# Antibody substitutions against an archaeal RNA-binding protein

The target is an RNA-binding protein from Candidatus Woesearchaeota.

Target sequence: MQSIQTHPFQEFLGEIVKAPYRDGKQLKVARGRLEAVDSGFVKVVGNLGTLVINAKNIEKMSKVRR

Starting antibody Fv, numbered sequentially along each chain: VH: QVQLVQSGAEVKKPGASVKVSCKAFGYTFTNYGMHWVRQAPGQGLEWVGWINLNSGDTNYAQKFQGRVTMTRDTSISTAYMELSRLRSDDTAVYYCARDVYDYDKVDIWGQGTMVTVSS VL: DIQMTQSPSSVSASVGDRVTIACRASESIDFDLNWYQQRPGKAPQLLIYAAQVLESGVPSRFSGSGSGTDFTLTINSLQPEDFATYYCQQLFSDPVTFGGGTKLEIK

Folding the sequences together gives this model.
Amino acid sequence: MQSIQTHPFQEFLGEIVKAPYRDGKQLKVARGRLEAVDSGFVKVVGNLGTLVINAKNIEKMSKVRR
Amino acid sequence: QVQLVQSGAEVKKPGASVKVSCKAFGYTFTNYGMHWVRQAPGQGLEWVGWINLNSGDTNYAQKFQGRVTMTRDTSISTAYMELSRLRSDDTAVYYCARDVYDYDKVDIWGQGTMVTVSS
Amino acid sequence: DIQMTQSPSSVSASVGDRVTIACRASESIDFDLNWYQQRPGKAPQLLIYAAQVLESGVPSRFSGSGSGTDFTLTINSLQPEDFATYYCQQLFSDPVTFGGGTKLEIK
Repeated sequence: MQSIQTHPFQEFLGEIVKAPYRDGKQLKVARGRLEAVDSGFVKVVGNLGTLVINAKNIEKMSKVRR
Repeated sequence: QVQLVQSGAEVKKPGASVKVSCKAFGYTFTNYGMHWVRQAPGQGLEWVGWINLNSGDTNYAQKFQGRVTMTRDTSISTAYMELSRLRSDDTAVYYCARDVYDYDKVDIWGQGTMVTVSS
Repeated sequence: DIQMTQSPSSVSASVGDRVTIACRASESIDFDLNWYQQRPGKAPQLLIYAAQVLESGVPSRFSGSGSGTDFTLTINSLQPEDFATYYCQQLFSDPVTFGGGTKLEIK
């Protein structure tokens, strides 16, 4: 039986979010709807495509409005 | 290829209105936002507002509230900014600029439209 | 409203110099800072977004740093084509605001 994940990012599920993340040496920003927080990864669906990011590489997450 | 092409220069009298167009080429118009930014001669950049090109939602800088309207026609990939009750300090180059939501950046700008308001 | 203060307002430098331009926000804007180059008579061009991410096609001599309130644009090995005015711009909250600009003049 898998325990319920209580990762802090889960509180943003369904929200439009912005998340700075490391991609190698470069800091990038993911923006879109947070659609999954699972097994150490997050899924962010933007207008231009879907991005799946290792949660350990995310610096922070916040809601956006624009 | 990806570009924003704005309408030509305008000369207006105080009290008139102007409507500037911004036609997008080479990308899916409704996936993005559009900012309008102006620059008076010899001055810096001043934000006028944005429009979400999919929803049509807008937000304007307070000083333009009640005088500016931003719209778009998605069938021709064109955004518009209309400014009414013009006065001489509205003389500026008006730019449209694309908001790339997924990357949280404003990347391409139109060539600018000079609006001159003369007494 | 978030005020963006750029310094210096102008700088004169020689080809090959390293130039640093500062931008300070009146309150935290996290990483939501863009840098633009504007040549005389032309539209602004994006150099850097998210404070430190170099826009595609921008020469690597440009770099950005900072987060929160204090940000820096650096041009290593200044070239003749870098003669322009530079603006910072926060995209953290409405109203979107710009710094006052820094005019870079080449000696």

All structures and outcomes here are computed predictions, plausible but unverified by measurement.

## The heavy-chain loops and neighboring light-chain residues

Heavy-chain His35 grazes target Arg66, and heavy-chain Asp99 forms a salt bridge with it. Do His35Asp and Asp99Glu together improve predicted affinity?

Result: No, predicted affinity is steady, and the start remains the reference, the best design so far. The longer Glu99 keeps the bridge, while Asp35 finds no lasting partner. Heavy-chain Asn31 loses target Asn47, and heavy-chain Tyr101 loses Arg66, at no evident net cost.

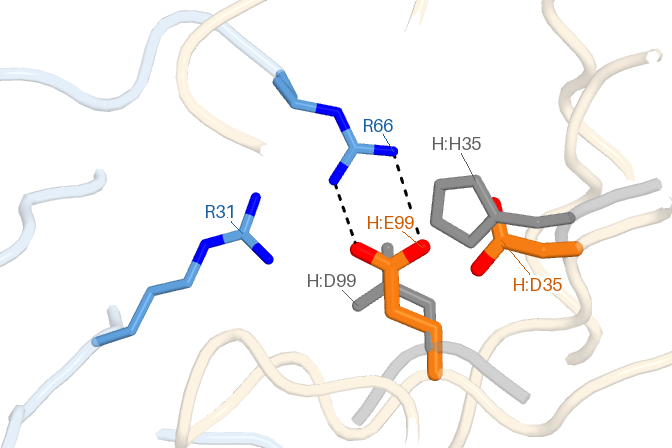
Heavy-chain His35Asp and Asp99Glu near target Arg31 and Arg66, with old side chains gray, new ones orange and target residues blue. The close-ups each come from a single predicted structure, whose polar contacts are dashed; the description keeps to bonds found in a majority of the models.

Heavy-chain Tyr32 rests against target Leu48. With Tyr32Glu, would the binder be expected to hold on more firmly?

Result: No, less firmly, and the complex cannot be modelled reliably. A charged carboxylate is probably a poor replacement for an aromatic ring beside leucine.

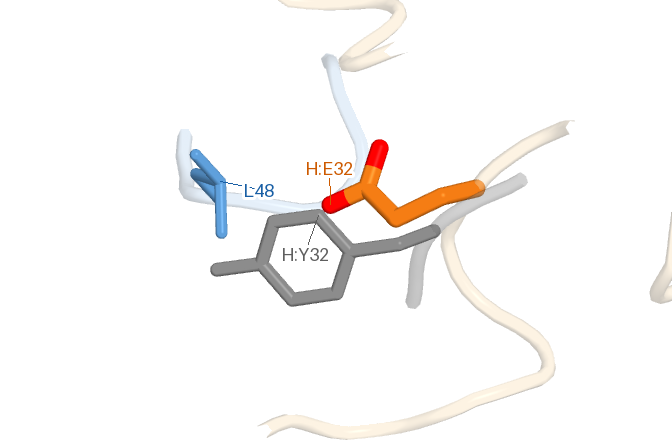
Heavy-chain Tyr32Glu beside target Leu48.

Heavy-chain Tyr103 brushes target Val29 and Leu48, while light-chain Phe31 lies against target Pro20 and Lys60. True or false: heavy-chain Tyr103Phe with light-chain Phe31Leu weakens predicted binding.

Result: False; predicted binding barely shifts, and the reference stays. Phe103 grazes Leu48, and Leu31 keeps Pro20 while trading Lys60 for target Leu27. This largely nonpolar patch seems to accept either hydrophobic shape.

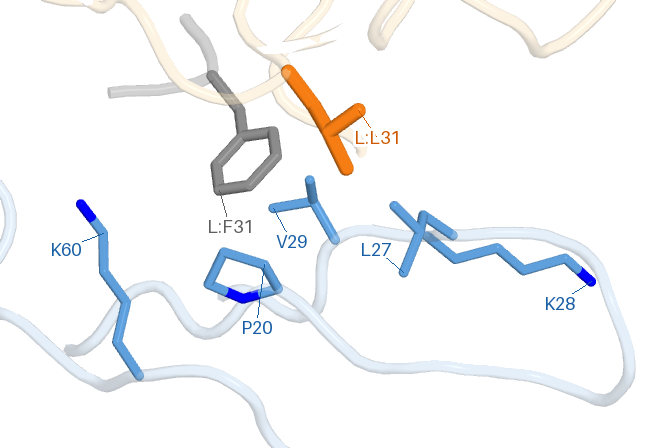
Light-chain Phe31Leu among target Pro20, Leu27 and Lys60.

Heavy-chain Asp102 nestles against target Gly46, Asn47 and Leu48, hydrogen-bonding to the backbone of the latter two, while its own backbone pairs with that of target Arg31. Should Asp102Arg be avoided?

Result: Yes, predicted binding drops, with no dependable placement of the binder. A short carboxylate can accept hydrogen bonds from a loop's backbone, a job that long, positive arginine is unlikely to do.

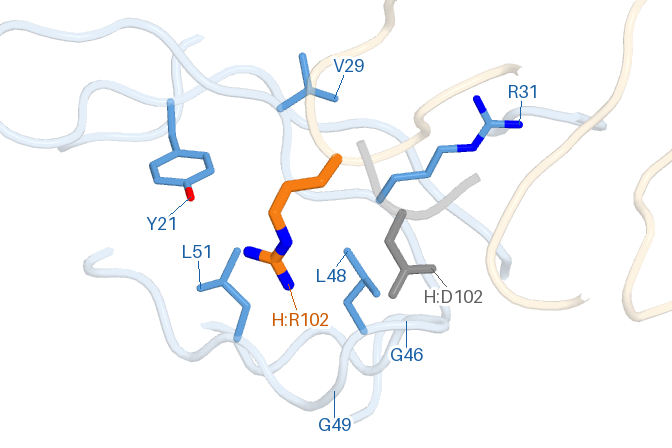
Heavy-chain Asp102Arg near target Arg31, Gly46 and Leu48.

Light-chain Leu91 leans on target Arg66 and hydrogen-bonds to it through its own backbone. Can you tell whether Leu91Tyr improves affinity?

Result: No improvement; computed affinity drops, and the binding geometry becomes uncertain. The larger ring may not fit here.

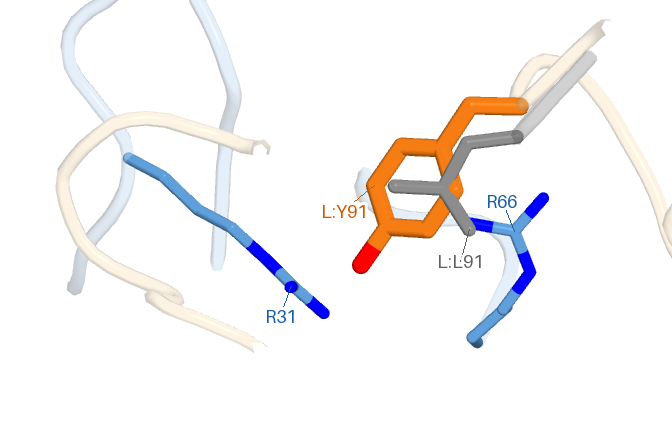
Light-chain Leu91Tyr near target Arg31 and Arg66.

## Around target Lys18, Arg31 and Arg66

Heavy-chain Asp104 lies against target Lys18 and forms salt bridges with Lys18 and Arg66. Would Asp104Gly give a firmer hold?

Result: Yes, the predicted hold is far firmer, and this design becomes the reference. Gly104 only skims target Arg31, but its neighbors gain: heavy-chain Tyr101 reaches target Ile16 and hydrogen-bonds to the Arg66 backbone, and heavy-chain Tyr103 settles against target Leu48. Heavy-chain Asn31 loses target Asn47, and heavy-chain Trp50 loosens from Arg66. Small, flexible glycine may let the loop seat better, outweighing the lost bridges.

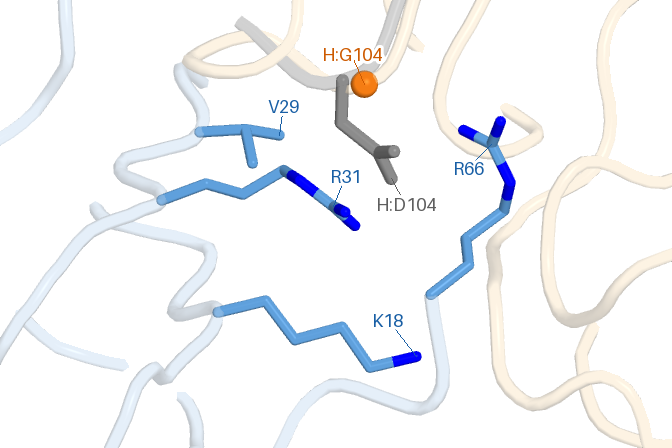
Heavy-chain Asp104Gly with target Lys18, Arg31 and Arg66.

Heavy-chain Asp102 still grips the target's Gly46 to Leu48 loop, and light-chain Phe31 now contacts target Lys18, Pro20, Val29 and Lys60. True or false: heavy-chain Asp102Tyr with light-chain Phe31Ile makes a weaker binder.

Result: True, it is predicted to be far weaker, and no trustworthy arrangement emerges. Losing the aspartate's hydrogen bonds is a plausible cause, though isoleucine may contribute.

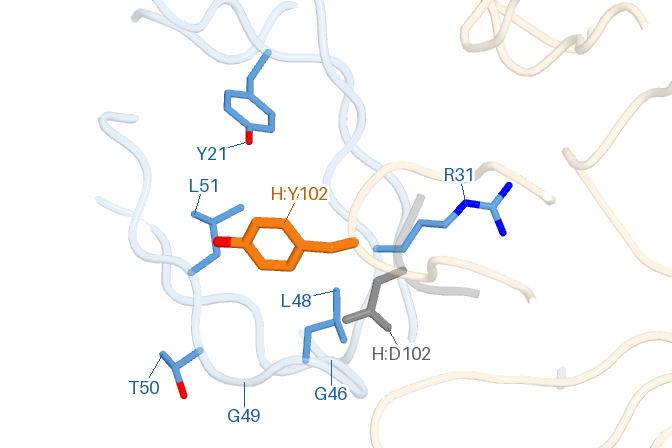
Heavy-chain Asp102Tyr near target Arg31, Gly46 and Leu48.

Light-chain Asp32 sits against target Lys18 in a salt bridge. Should Asp32Trp be avoided?

Result: Yes, expected binding drops sharply, leaving the binder's position unresolved. Tryptophan removes the charge pairing and probably crowds the lysine.

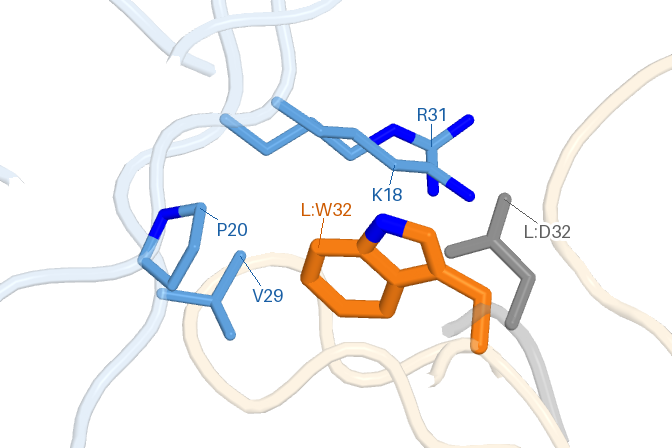
Light-chain Asp32Trp near target Lys18, Pro20 and Arg31.

Light-chain Leu91 still rests on target Arg66. Does placing an acid there, with Leu91Asp, improve affinity?

Result: No, predicted affinity drops. Asp91 forms salt bridges with target Arg31 and Arg66, and light-chain Asp32 also bridges to Arg31. However, heavy-chain Tyr101 loses target Ile16 and a hydrogen bond to Arg31, and light-chain Asp30 loses its bond to target Ser62. The new bridges may not repay these losses and the cost of stripping water from a charge.

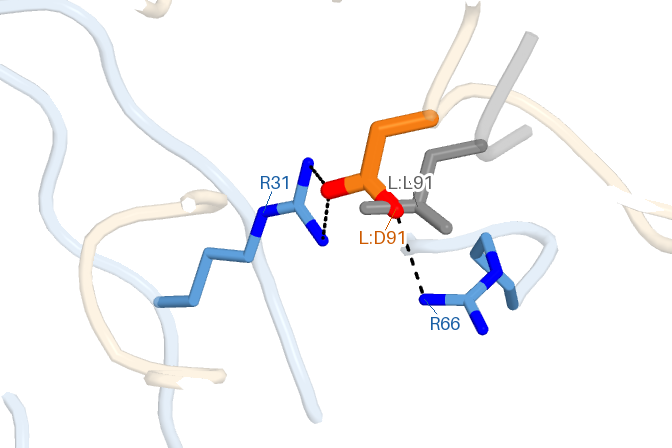
Light-chain Leu91Asp with target Arg31 and Arg66.

## The flanks at target Leu48, Arg65 and Pro20

Heavy-chain Asn31 contacts target Leu48, and light-chain Phe92 lies along target Arg65. With heavy-chain Asn31Leu and light-chain Phe92Asp, would the binder hold on more firmly?

Result: Yes, more firmly by prediction, and both substitutions join the reference. Leu31 offers Leu48 a nonpolar partner, while Asp92 forms salt bridges with target Lys18 and Arg65. Light-chain Asp32 gains a bridge to target Arg31, and light-chain Ser93 a hydrogen bond to Arg65. Either chemical match could account for the gain.

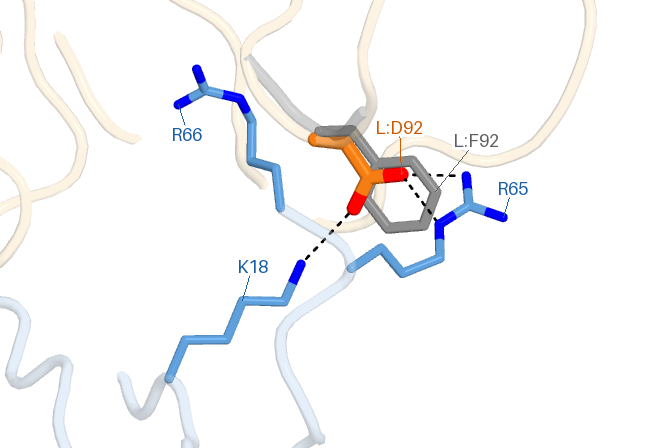
Light-chain Phe92Asp with target Lys18, Arg65 and Arg66.

Heavy-chain Tyr103 presses on target Leu48, and light-chain Phe31 on target Lys18, Pro20, Val29 and Lys60. True or false: heavy-chain Tyr103Gln with light-chain Phe31Tyr weakens binding.

Result: False, modelled binding strengthens, and both are carried forward in the reference. Tyr31 contacts target Pro20, Leu27 and Glu59 and hydrogen-bonds to Glu59, while Gln103 only brushes target Val29 and Arg31. Some polar contacts disappear, including the bridge from heavy-chain Asp99 to target Arg66. The added hydroxyl is an appealing explanation, but it is not tested alone.

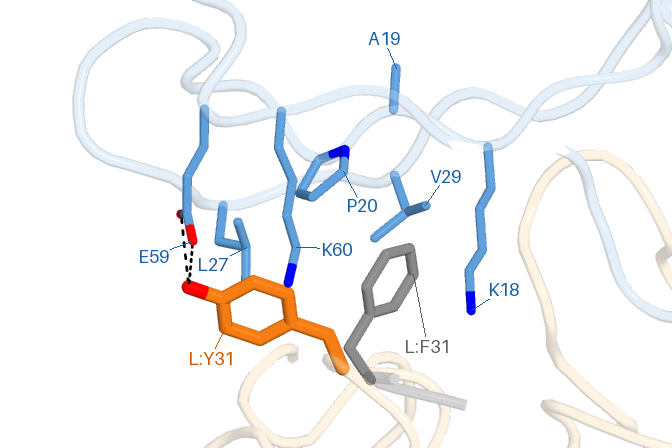
Light-chain Phe31Tyr among target Pro20, Leu27 and Glu59.

## The third heavy-chain loop and its surroundings

Heavy-chain Trp50 now only grazes target Arg66, while heavy-chain Asp102 bonds to the backbone of target Arg31, Asn47 and Leu48. Should the pair Trp50Phe and Asp102Asn be avoided?

Result: Yes, predicted binding falls steeply, and the complex has no reliable structure. Asparagine keeps aspartate's size without its charge, so the carboxylate itself may matter, although Phe50 could share the blame.

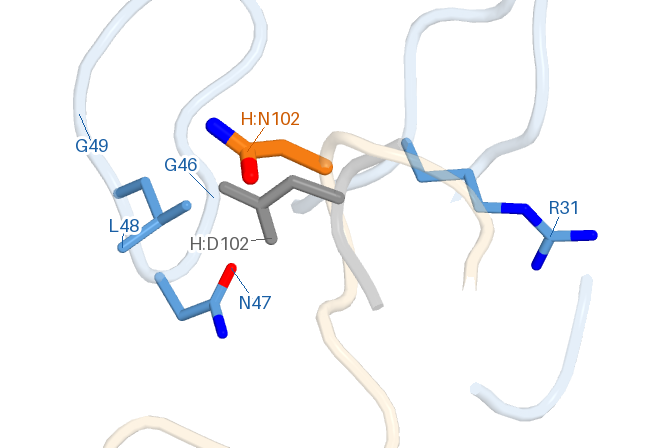
Heavy-chain Asp102Asn near target Arg31, Asn47 and Leu48.

Heavy-chain Gly104 skims target Arg31, and light-chain Tyr31 engages target Pro20, Leu27 and Glu59. Do heavy-chain Gly104Gln and light-chain Tyr31Val improve affinity?

Result: No, computed affinity drops greatly. Gln104 contacts and hydrogen-bonds to Arg31, but Val31 gives up the tyrosine's partners and scarcely reaches target Val29. Lost packing, reduced loop flexibility or both may be responsible.

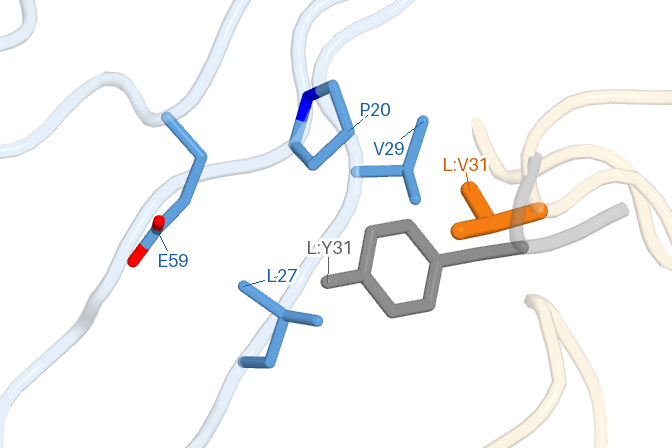
Light-chain Tyr31Val with target Pro20, Leu27, Val29 and Glu59.

Heavy-chain Tyr32 rests on target Leu48, and heavy-chain Tyr101 spans target Ile16, Arg31 and Arg66, bonding to the Arg66 backbone. Would Tyr32Thr with Tyr101Leu tighten the hold?

Result: No, the expected hold is far looser. Thr32 makes no stable contact, Leu101 touches target Asn47 instead, and heavy-chain Leu31 loses Leu48. Gains elsewhere, including the restored bridge from heavy-chain Asp99 to Arg66, apparently cannot replace the reach of the rings.

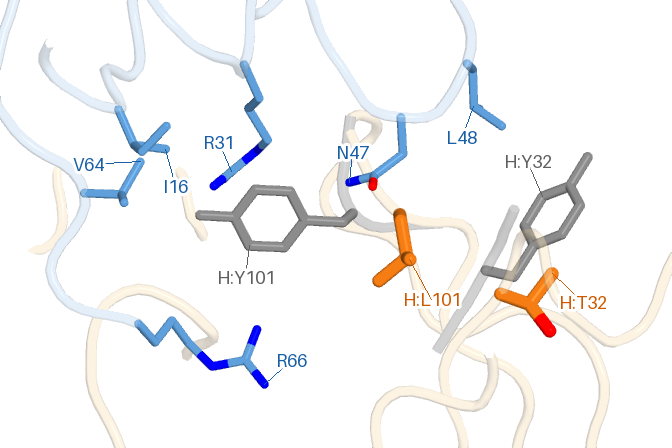
Heavy-chain Tyr32Thr and Tyr101Leu with target Ile16, Arg31, Leu48 and Arg66.

## The light-chain rim

Heavy-chain Trp50 lightly touches target Arg66, and light-chain Asp30 forms salt bridges with target Lys18 and Lys60. True or false: heavy-chain Trp50Asp with light-chain Asp30Gln makes a weaker binder.

Result: True, predicted binding is much weaker. Asp50 bridges to Arg66, but heavy-chain Tyr101 loses that residue. Gln30 trades the lysine bridges for a hydrogen bond to target Ser62, and light-chain Glu27 loses its bridge to target Arg65. Either disruption could explain the drop.

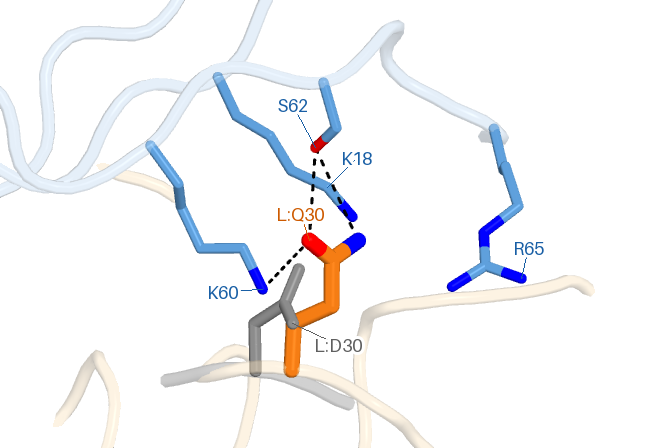
Light-chain Asp30Gln with target Lys18, Lys60, Ser62 and Arg65.

Light-chain Tyr31 hydrogen-bonds to target Glu59, and light-chain Val53 brushes target Gln26 and Leu27. Should Tyr31Phe with Val53Asn be avoided?

Result: Yes, modelled binding drops sharply. Phe31 keeps target Pro20 and Leu27 but loses Glu59, and light-chain Ser93 loses its bond to target Arg65. Asn53 contacts Gln26 and bonds to the Leu27 backbone. This again suggests that the hydroxyl matters, though asparagine may carry its own cost.

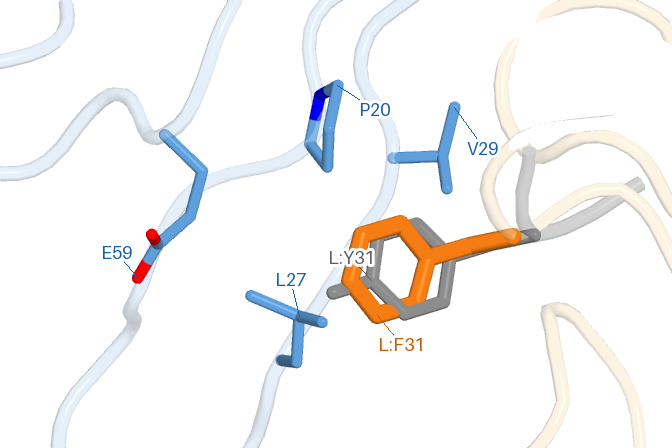
Light-chain Tyr31Phe with target Pro20, Leu27 and Glu59.

Heavy-chain Gln103 grazes target Val29 and Arg31, while light-chain Asp92 bridges to target Lys18 and Arg65. Do heavy-chain Gln103Tyr and light-chain Asp92Tyr improve affinity?

Result: No, predicted affinity drops. Tyr103 only skims target Arg31 and Leu48. Tyr92 lies against Lys18 and Arg65 and hydrogen-bonds to the latter, while light-chain Gln52 and Ser93 lose contacts. Charge pairing probably serves position 92 better than a ring, though the two effects cannot be separated.

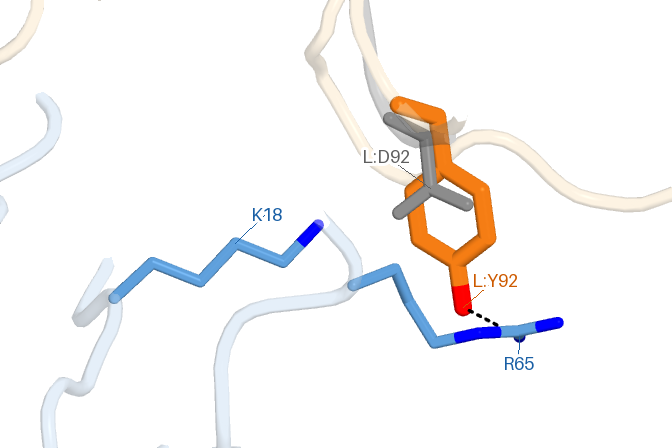
Light-chain Asp92Tyr with target Lys18 and Arg65.

## The whole interface

The best design carries heavy-chain Asn31Leu, Tyr103Gln and Asp104Gly with light-chain Phe31Tyr and Phe92Asp. It is predicted to bind far better than the start, with a confidently modelled interface.

Final sequence: VH: QVQLVQSGAEVKKPGASVKVSCKAFGYTFTLYGMHWVRQAPGQGLEWVGWINLNSGDTNYAQKFQGRVTMTRDTSISTAYMELSRLRSDDTAVYYCARDVYDQGKVDIWGQGTMVTVSS VL: DIQMTQSPSSVSASVGDRVTIACRASESIDYDLNWYQQRPGKAPQLLIYAAQVLESGVPSRFSGSGSGTDFTLTINSLQPEDFATYYCQQLDSDPVTFGGGTKLEIK

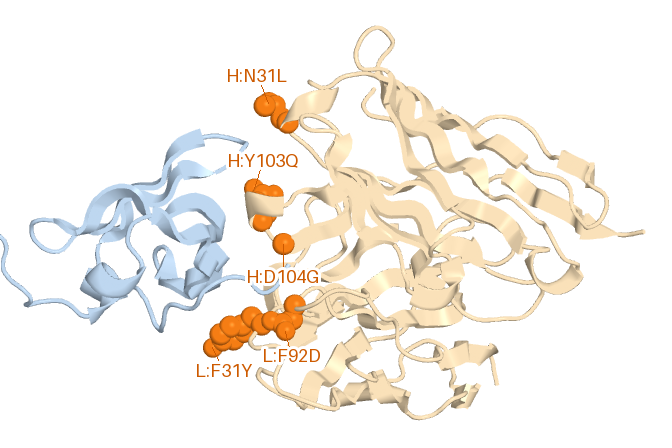
The final complex, with the target pale blue, the binder pale orange and side chains that differ from the start as orange spheres.

On the light chain, the predictions favor acids at positions 27, 30, 32, 92 and 94, facing target Lys18, Arg31, Lys60, Arg65 and Arg66. They also favor light-chain Tyr31, which combines nonpolar packing with a hydrogen bond to target Glu59.

On the heavy chain, they favor Asp102 against the target's loop backbone, Tyr101 across target Ile16, Arg31 and Arg66, and Leu31 and Tyr32 around target Leu48. Glycine at heavy-chain position 104 gives the only gain traced to a single substitution; many other preferences rest on paired changes or modelled contacts alone.

The predictions argue against replacing heavy-chain Asp102, putting an acid at heavy-chain position 32, or adding bulky rings at light-chain positions 32 and 91. Even on this positively charged surface, acids need careful placement: aspartate forms salt bridges at heavy-chain 104 and light-chain 91, yet glycine and leucine, respectively, are predicted to bind better.